# Side-chain swaps in a nanobody directed at a plant small ubiquitin-related modifier

The target was the small ubiquitin-related modifier of *Erythranthe guttata*.

Target sequence: MSTSGEEENQKPIAQPGYVNIKVNSQDGKQVFFRINRNTPLKKLMCAYRAKESLDNSIVFLFNGGRIRETHTPDKLEMKDGDEIDAMSNQIGGATSTDHA

Starting nanobody, numbered sequentially along the chain: QVQLVESGGGLVQAGGSLRLSCAASGSEFSKYSYGWYRQAPGKQRELVAVIEDEDLLAYADSVEGRSTISSDNAKNTVYLQLSSLKPEDTAVYYCNAKDGDDFSEYNGLDYWGQGTQVTVSS

Computed backbone of the complex, before any changes:
């Protein structure tokens, strides 16, 4: 049988059916979400936008791919500690970026 | 229009625990997603925790692992349990309700309570 090599504290084991996801904001902050693996990620995206008082200008990326509202953590095979990047939809306007 | 009343704040020693309550009235409780925010003197209001239902919870970095948000639909009440309190947790804690109708395009319909003071002494 496969060996589980993680000697971490067993206390924070994710509940069956839930996954813990980190959402990275462009300002460097993180928000921690606990979400049911079968719940559409629309719920997380809406919560994040509402919390930030942002309209629908924010896109969400997982492993470099855009997340669709109908995706679930289970369908995207998300695991505890996985990260979603929340980014402004103005990425294409890089010419105004003062990247010295 | 939902009305929110916070309670449970007070003075507590560092390392202690508090349970804050937010009683919601005047509208259907399940129509909203609830959250707790806090504001320390001279600082901006910041997220503490959000609950949409049992399927989604969110916590800020500063309280992750030390806080639990929950709700009791029978009592129309949202709770925030804070443990291992630190002096930097001193703030006014506000309950927030956002209109979470099916479109998630809620926008601009935030409802706030008056806040409850939490003071953590060293």
């Amino acid at each position: 049988m496969s060996t589980s090599g993680e000697e971490e504290n067993q206390k924070p084991i994710a509940q069956p059916g839930y996954v813990n996801i980190k959402v990275n904001s462009q300002d460097g902050k993180q928000v921690f979400f606990r979400i049911n693996r079968n719940t559409p990620l629309k719920k997380l995206m809406c919560a994040y936008r509402a919390k930030e008082s942002l309209d629908n200008s924010i896109v969400f990326l997982f492993n470099g791919g855009r997340i669709r509202e109908t995706h679930t953590p289970d369908k995207l095979e998300m695991k505890d500690g996985d990260e979603i990047d929340a980014m402004s939809n103005q990425i294409g306007g890089a010419t105004s970026t003062d990247h010295a | 229009q939902v009305q929110l009343v916070e309670s449970g704040g007070g003075l507590v020693q560092a390392g202690g625990s508090l349970r804050l309550s937010c009683a919601a009235s005047g509208s259907e409780f399940s129509k909203y997603s609830y959250g707790w925010y806090r504001q320390a003197p001279g600082k901006q209001r910041e997220l503490v925790a959000v609950i949409e239902d049992e399927d989604l919870l969110a916590y800020a970095d500063s309280v992750e692992g030390r806080s639990t948000i929950s709700s009791d639909n029978a009592k129309n009440t949202v709770y925030l349990q804070l443990s291992s309190l630190k002096p930097e947790d001193t703030a006014v804690y506000y309950c927030n309700a956002k209109d979470g109708d099916d479109f998630s395009e809620y926008n601009g319909l935030d409802y706030w309570g008056q806040g409850t003071q939490v003071t953590v002494s060293s």

All structures and effects on binding were predicted by computer, not measured.

## 1. E52D and L56E

With E52D and L56E in CDR2, the binder likely ranked far below the starting design, which remained the current lead. Binder Glu52 had rested against target Lys43, and Leu56 against target Phe33, Ile35, Lys43 and Leu44. The variant could not be placed reliably. Burying a carboxylate among these largely nonpolar side chains was probably costly, although neither swap was tested alone.

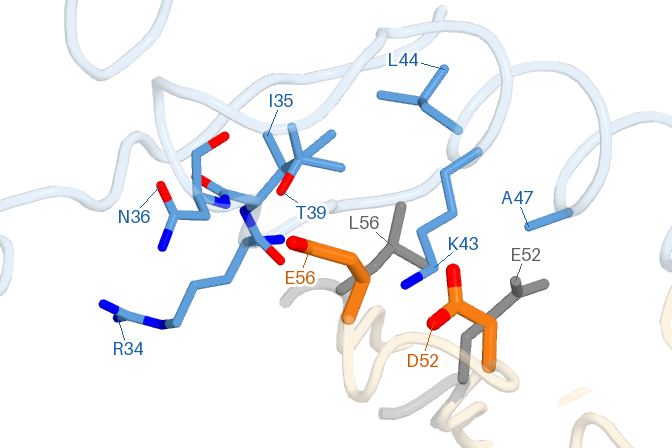
E52D and L56E laid onto the earlier pose near target Ile35, Lys43 and Leu44, with old side chains gray, new ones orange and target residues blue. Each close-up shows one of several predicted models, with close polar atoms joined by dashes; the description keeps to bonds found in a majority of the models.

## 2. D101A

Predicted binding after D101A improved, and this variant became the current lead. Neither aspartate nor alanine at this CDR3 position touched the target consistently, but binder Phe103 gained contact with target Ala50. Removing the charge may have helped indirectly, by letting the loop settle differently.

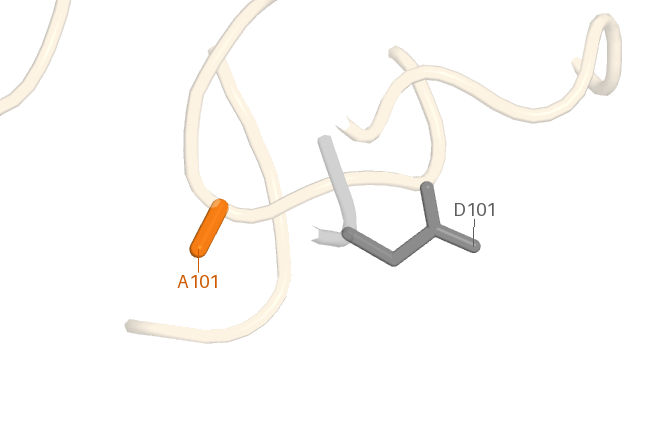
D101A, with the old binder laid onto the new pose and no target residue close enough to draw.

## 3. E54L

The binder bearing E54L was predicted to underperform the current lead and was dropped. Both residues at this CDR2 position made a backbone hydrogen bond to target Tyr18, so the contacts did not explain the decline.

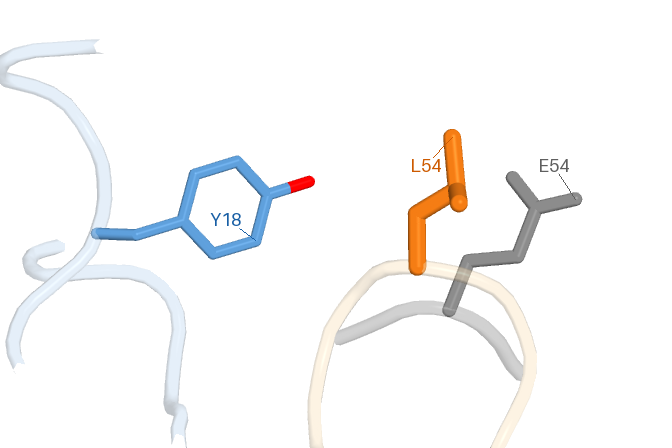
E54L beside target Tyr18.

## 4. E54M and A58R

With E54M and A58R, the binder likely ranked far below the current lead, and both swaps were discarded. No dependable pose emerged. In CDR2, Glu54 had bonded to target Tyr18 and Ala58 had lain against target Phe33. Arginine may have brought an unwelcome charge near that ring and target Lys51, but replacing Glu54 could also have contributed.

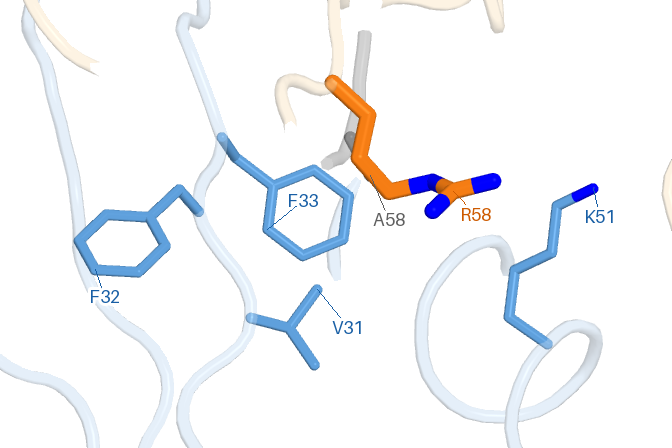
A58R near target Val31, Phe33 and Lys51.

## 5. A58F

Predicted binding after A58F was reduced, leaving the current lead in place. Where alanine had touched only target Phe33, phenylalanine also reached Val31, Ala47 and Lys51. In CDR3, binder Asp102 gained a salt bridge with target Lys43, while Ser104 and Tyr106 lost contact with target Cys46 and Ala50, respectively. The rigid ring may have fitted between strand and helix only at the expense of its surroundings.

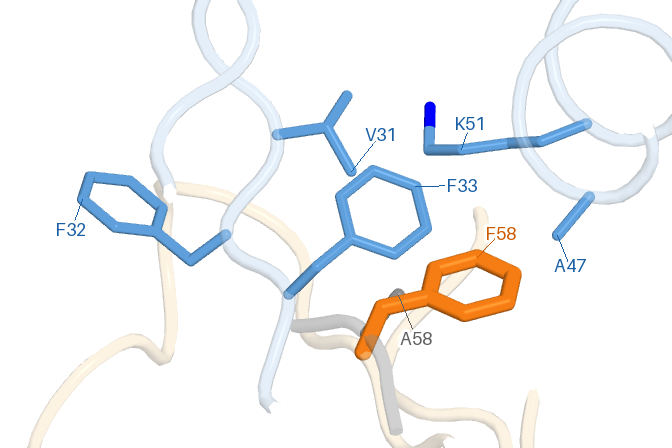
A58F among target Val31, Phe33, Ala47 and Lys51.

## 6. E52Y and L57F

The binder bearing E52Y and L57F was predicted to outperform the current lead by a wide margin, and replaced it. Tyr52 lay against target Ala47 on the helix, whereas glutamate had touched Lys43. Phe57 kept leucine's packing and backbone hydrogen bond with target Arg34 and added contact with Tyr18. Binder Asp55 gained a hydrogen bond to target Asn36, while Ser104 and Tyr106 lost their helix contacts. Both rings plausibly covered nonpolar surface, but neither could be credited alone.

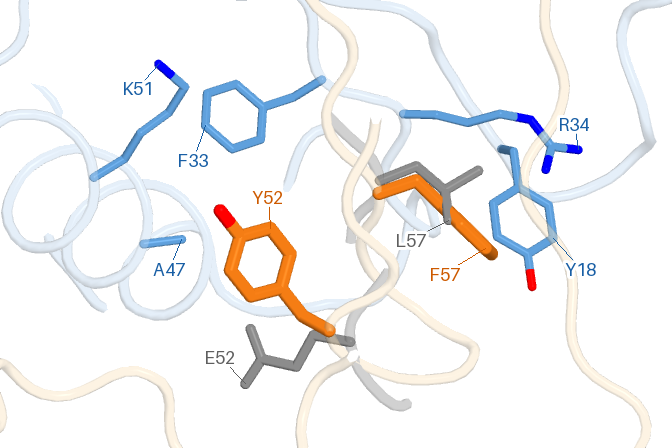
E52Y and L57F near target Tyr18, Arg34 and Ala47, with the old binder laid onto the new pose.

## 7. L56V

With L56V, the binder likely ranked far below the current lead and was set aside. Valine retained target Phe33, Ile35 and Lys43 but no longer reached Leu44. The pose shifted, binder Asp55 lost its packing and added hydrogen bond with target Asn36, and binder Lys98 met target Ala50. A shorter side chain branching next to the backbone apparently suited this pocket poorly.

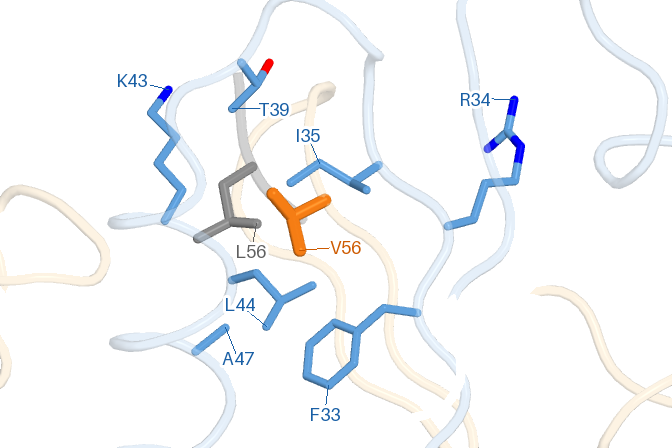
L56V among target Phe33, Ile35, Lys43 and Leu44.

## 8. F57L and Y59I

Predicted binding after F57L and Y59I fell sharply, and neither swap was kept. The variant had no trustworthy pose. Binder Phe57 and Tyr59 had paired backbone to backbone with target Arg34 and Phe32, as neighbouring strands do in a sheet. Because earlier designs had tolerated Leu57, suspicion fell on the loss of Tyr59 from CDR2, though this was not isolated.

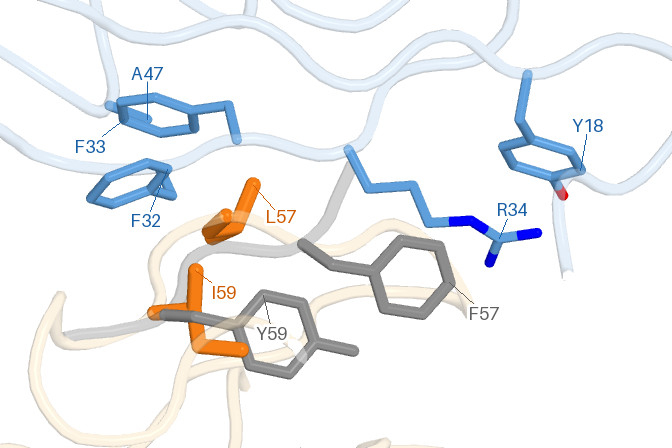
F57L and Y59I laid onto the earlier pose near target Tyr18, Phe32 and Arg34.

## 9. F57V and F103V

The binder bearing F57V and F103V was predicted to perform like the current lead, which was retained. Val57 kept the backbone bond to target Arg34 but lost the packing against it and Tyr18. In CDR3, Val103 added target Cys46 to phenylalanine's contacts with Lys43 and Ala47. The pose moved, and binder Tyr106 regained target Ala50. Either both rings were dispensable or gains offset losses.

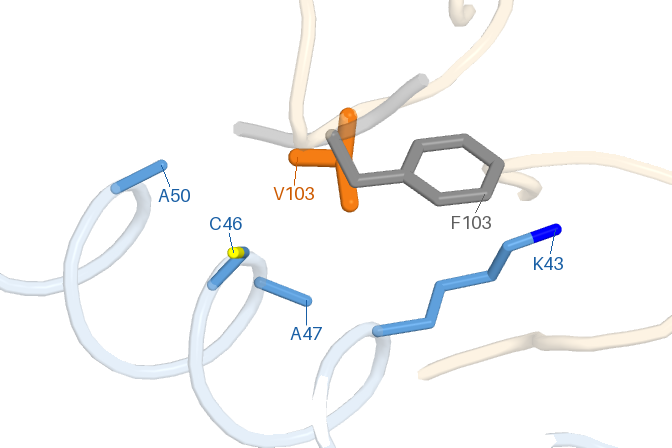
F103V near target Lys43, Cys46 and Ala47, with the old binder laid onto the new pose.

## 10. D55E

With D55E, the binder likely ranked below the current lead, so Asp55 stayed in CDR2. Glutamate preserved the backbone bond to target Asn36 and the packing on Asn36 and Thr39. It exchanged aspartate's second hydrogen bond to Asn36 for one to Thr39 and a salt bridge with target Lys43. The shorter acid's fit to Asn36 seemed to be worth more than these new partners.

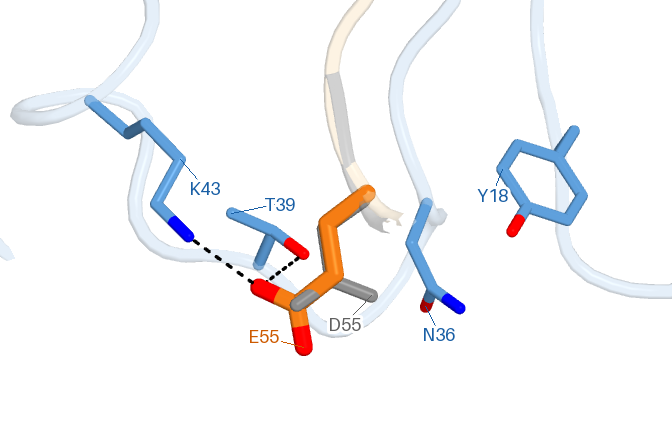
D55E near target Asn36, Thr39 and Lys43.

## 11. F103Y

Predicted binding after F103Y was essentially unchanged, and the swap was not adopted. Tyrosine kept target Lys43 but touched Cys46 in place of Ala47, while binder Phe57 lost contact with target Tyr18. The added hydroxyl found no hydrogen-bond partner on the target, which may explain the lack of benefit.

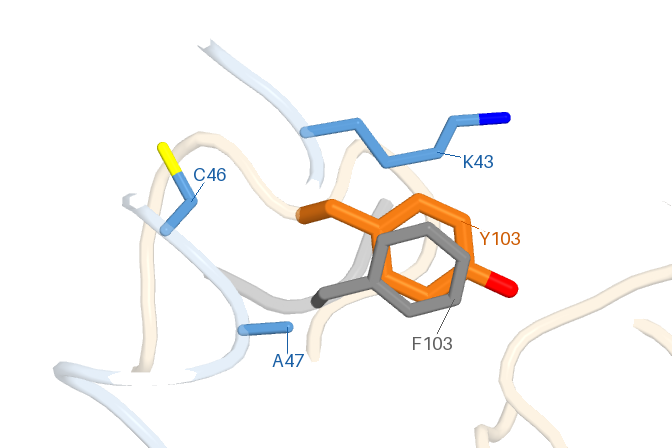
F103Y beside target Lys43, Cys46 and Ala47.

## 12. D53N

The binder bearing D53N was predicted to underperform the current lead and was not kept. Asp53 in CDR2 had formed a salt bridge with target Lys43, which asparagine only grazed. Since the two side chains are nearly the same size, the lost charge was the probable cause.

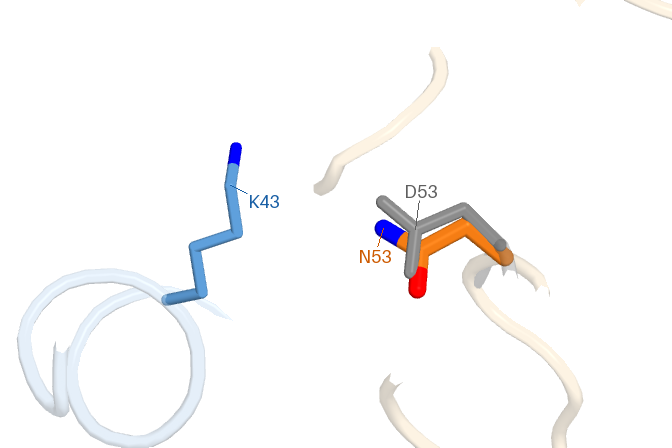
D53N beside target Lys43.

## 13. L56I

With L56I, the binder likely ranked far below the current lead, so Leu56 remained. Isoleucine touched the same four target residues, including Leu44, yet binder Asp55 again lost its extra hydrogen bond to target Asn36. Isoleucine and valine both branch at the first side-chain carbon, suggesting that this shape disturbed the adjoining backbone even when the side chain reached far enough.

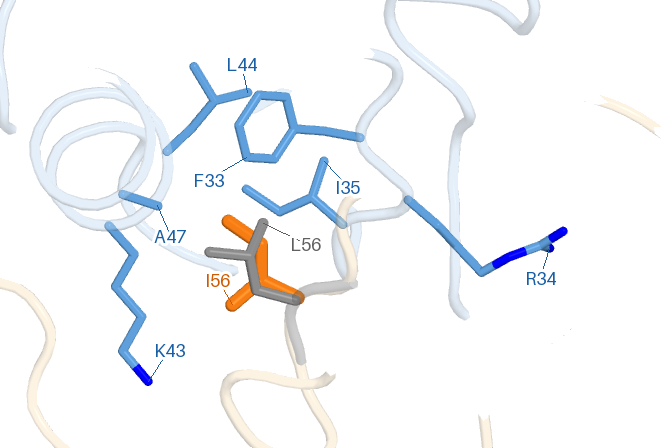
L56I among target Phe33, Ile35, Lys43 and Leu44.

## 14. S104Y

Predicted binding after S104Y stayed about the same, and the current lead stood. Serine at this CDR3 position had scarcely met target Ala50, whereas tyrosine lay against target Lys42 and Cys46. These contacts were perhaps too peripheral to matter.

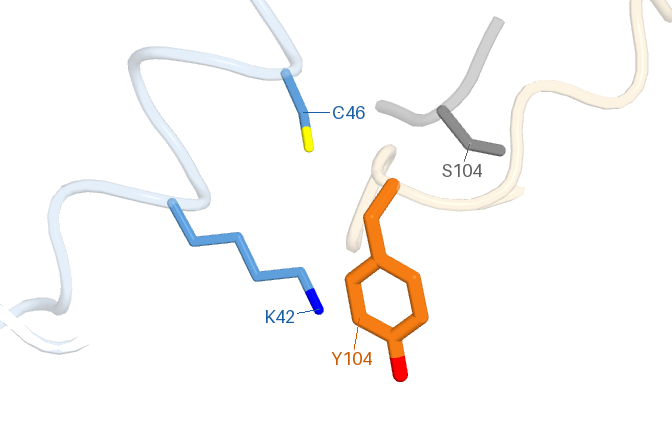
S104Y near target Lys42 and Cys46.

## 15. Y59R

The binder bearing Y59R was predicted to underperform the current lead severely and was discarded. No reliable pose was found. Tyr59 had made a backbone bond to target Phe32, which arginine could in principle also make, so the contacts alone did not explain the loss. Taken with the Y59I variant, the result suggested that the tyrosine helped hold this binder strand in its pairing shape.

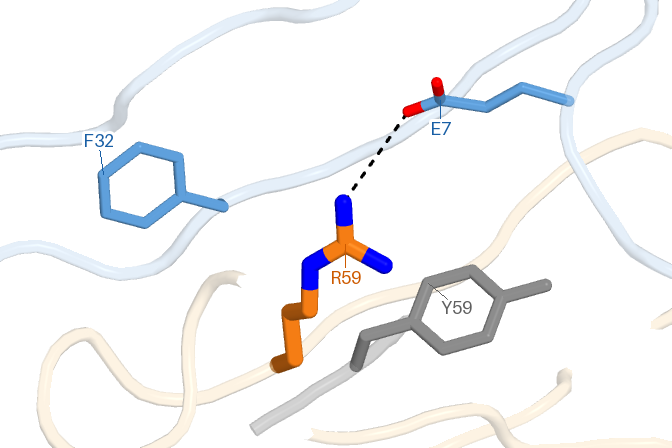
Y59R near target Glu7 and Phe32.

## 16. F57E

With F57E, the binder likely ranked alongside the current lead, which kept Phe57. Glutamate maintained the backbone bond and packing with target Arg34 and gained a salt bridge to it, but lost target Tyr18. The charge pair may have compensated for the ring, or the backbone bond may simply have mattered most here.

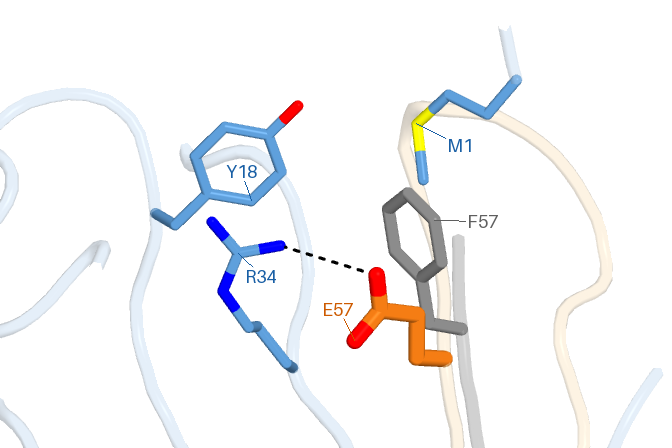
F57E near target Met1, Tyr18 and Arg34.

## 17. D55K

Predicted binding after D55K dropped steeply, and the swap was rejected. Lysine kept the backbone bond and packing with target Asn36 but lost the second hydrogen bond and the contact with target Thr39. It also placed a positive charge near target Lys43, which may explain why it fared worse than glutamate.

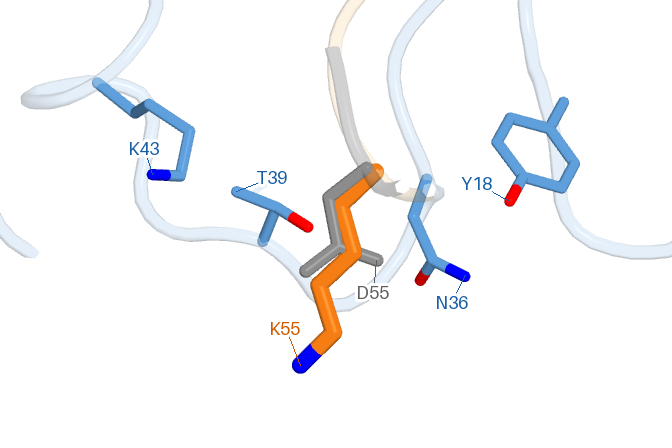
D55K near target Asn36, Thr39 and Lys43.

## 18. F103L

The binder bearing F103L was predicted to match the current lead and did not replace it. Leucine gave up target Lys43, kept Ala47 and added Cys46 and Ala50. As with tyrosine and valine, the contacts moved along the helix to little effect, suggesting a shallow, forgiving surface.

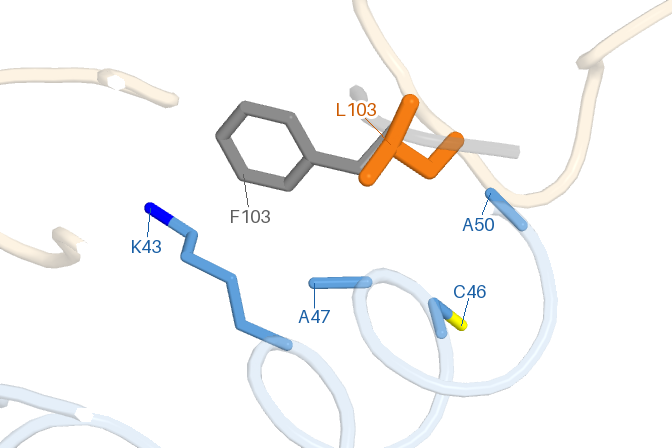
F103L near target Cys46, Ala47 and Ala50.

## 19. A58M

With A58M, the binder likely ranked above the current lead, and the swap was kept. Methionine extended alanine's lone contact with target Phe33 to Val31, Ala47 and Lys51. Phenylalanine had reached the same residues with a poorer result, so a flexible, unbranched chain may have filled the space with less strain. That comparison was imperfect, because A58F had preceded E52Y and L57F.

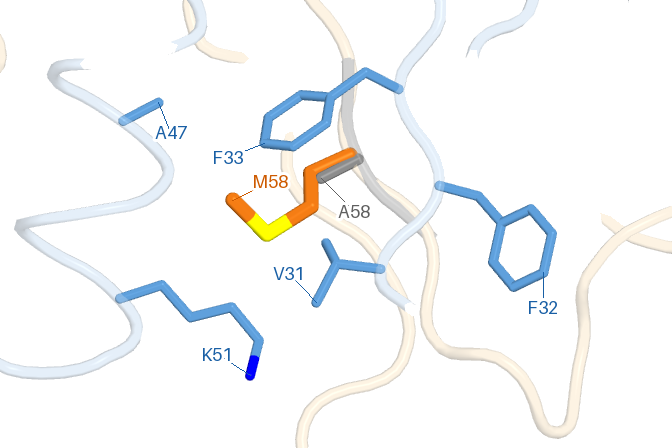
A58M among target Val31, Phe33, Ala47 and Lys51.

## What the predictions favored

The best design carried D101A, E52Y, L57F and A58M. It had a confidently modelled interface and was predicted to bind far better than the starting nanobody.

Final sequence: QVQLVESGGGLVQAGGSLRLSCAASGSEFSKYSYGWYRQAPGKQRELVAVIYDEDLFMYADSVEGRSTISSDNAKNTVYLQLSSLKPEDTAVYYCNAKDGADFSEYNGLDYWGQGTQVTVSS

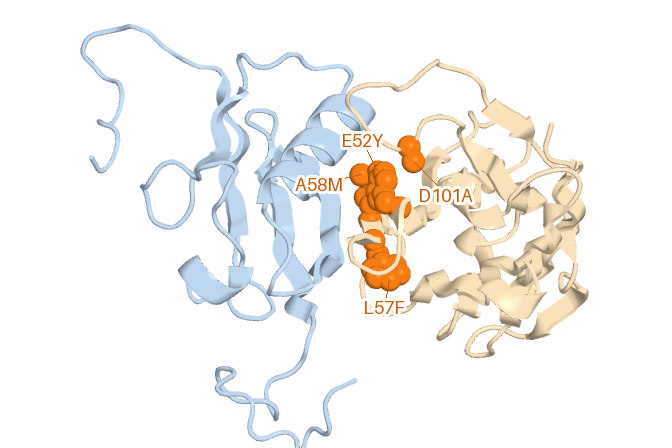
The final complex, with the target pale blue, the binder pale orange and side chains that differ from the start as orange spheres.

The predictions favored a CDR2 that paired through binder positions 55, 57 and 59 with the backbone of target Asn36, Arg34 and Phe32, while filling the groove between that strand and the helix. This called for leucine at 56, against target Phe33, Ile35 and Leu44, and flexible, nonpolar methionine at 58. Tyrosine was preferred at 59, and aspartates at 53 and 55 suited target Lys43 and Asn36, respectively. Glu54 was better than leucine. Tyr52 belonged to the largest gain, though it was never tested alone. Binder positions 57, 103 and 104 were permissive, and alanine was preferred to aspartate at 101.

The predictions argued against valine or isoleucine at 56, replacing Tyr59, neutralizing Asp53, and lengthening Asp55 or reversing its charge. More tentatively, they disfavored a rigid ring at 58 and charged side chains in the groove at 56 or 58.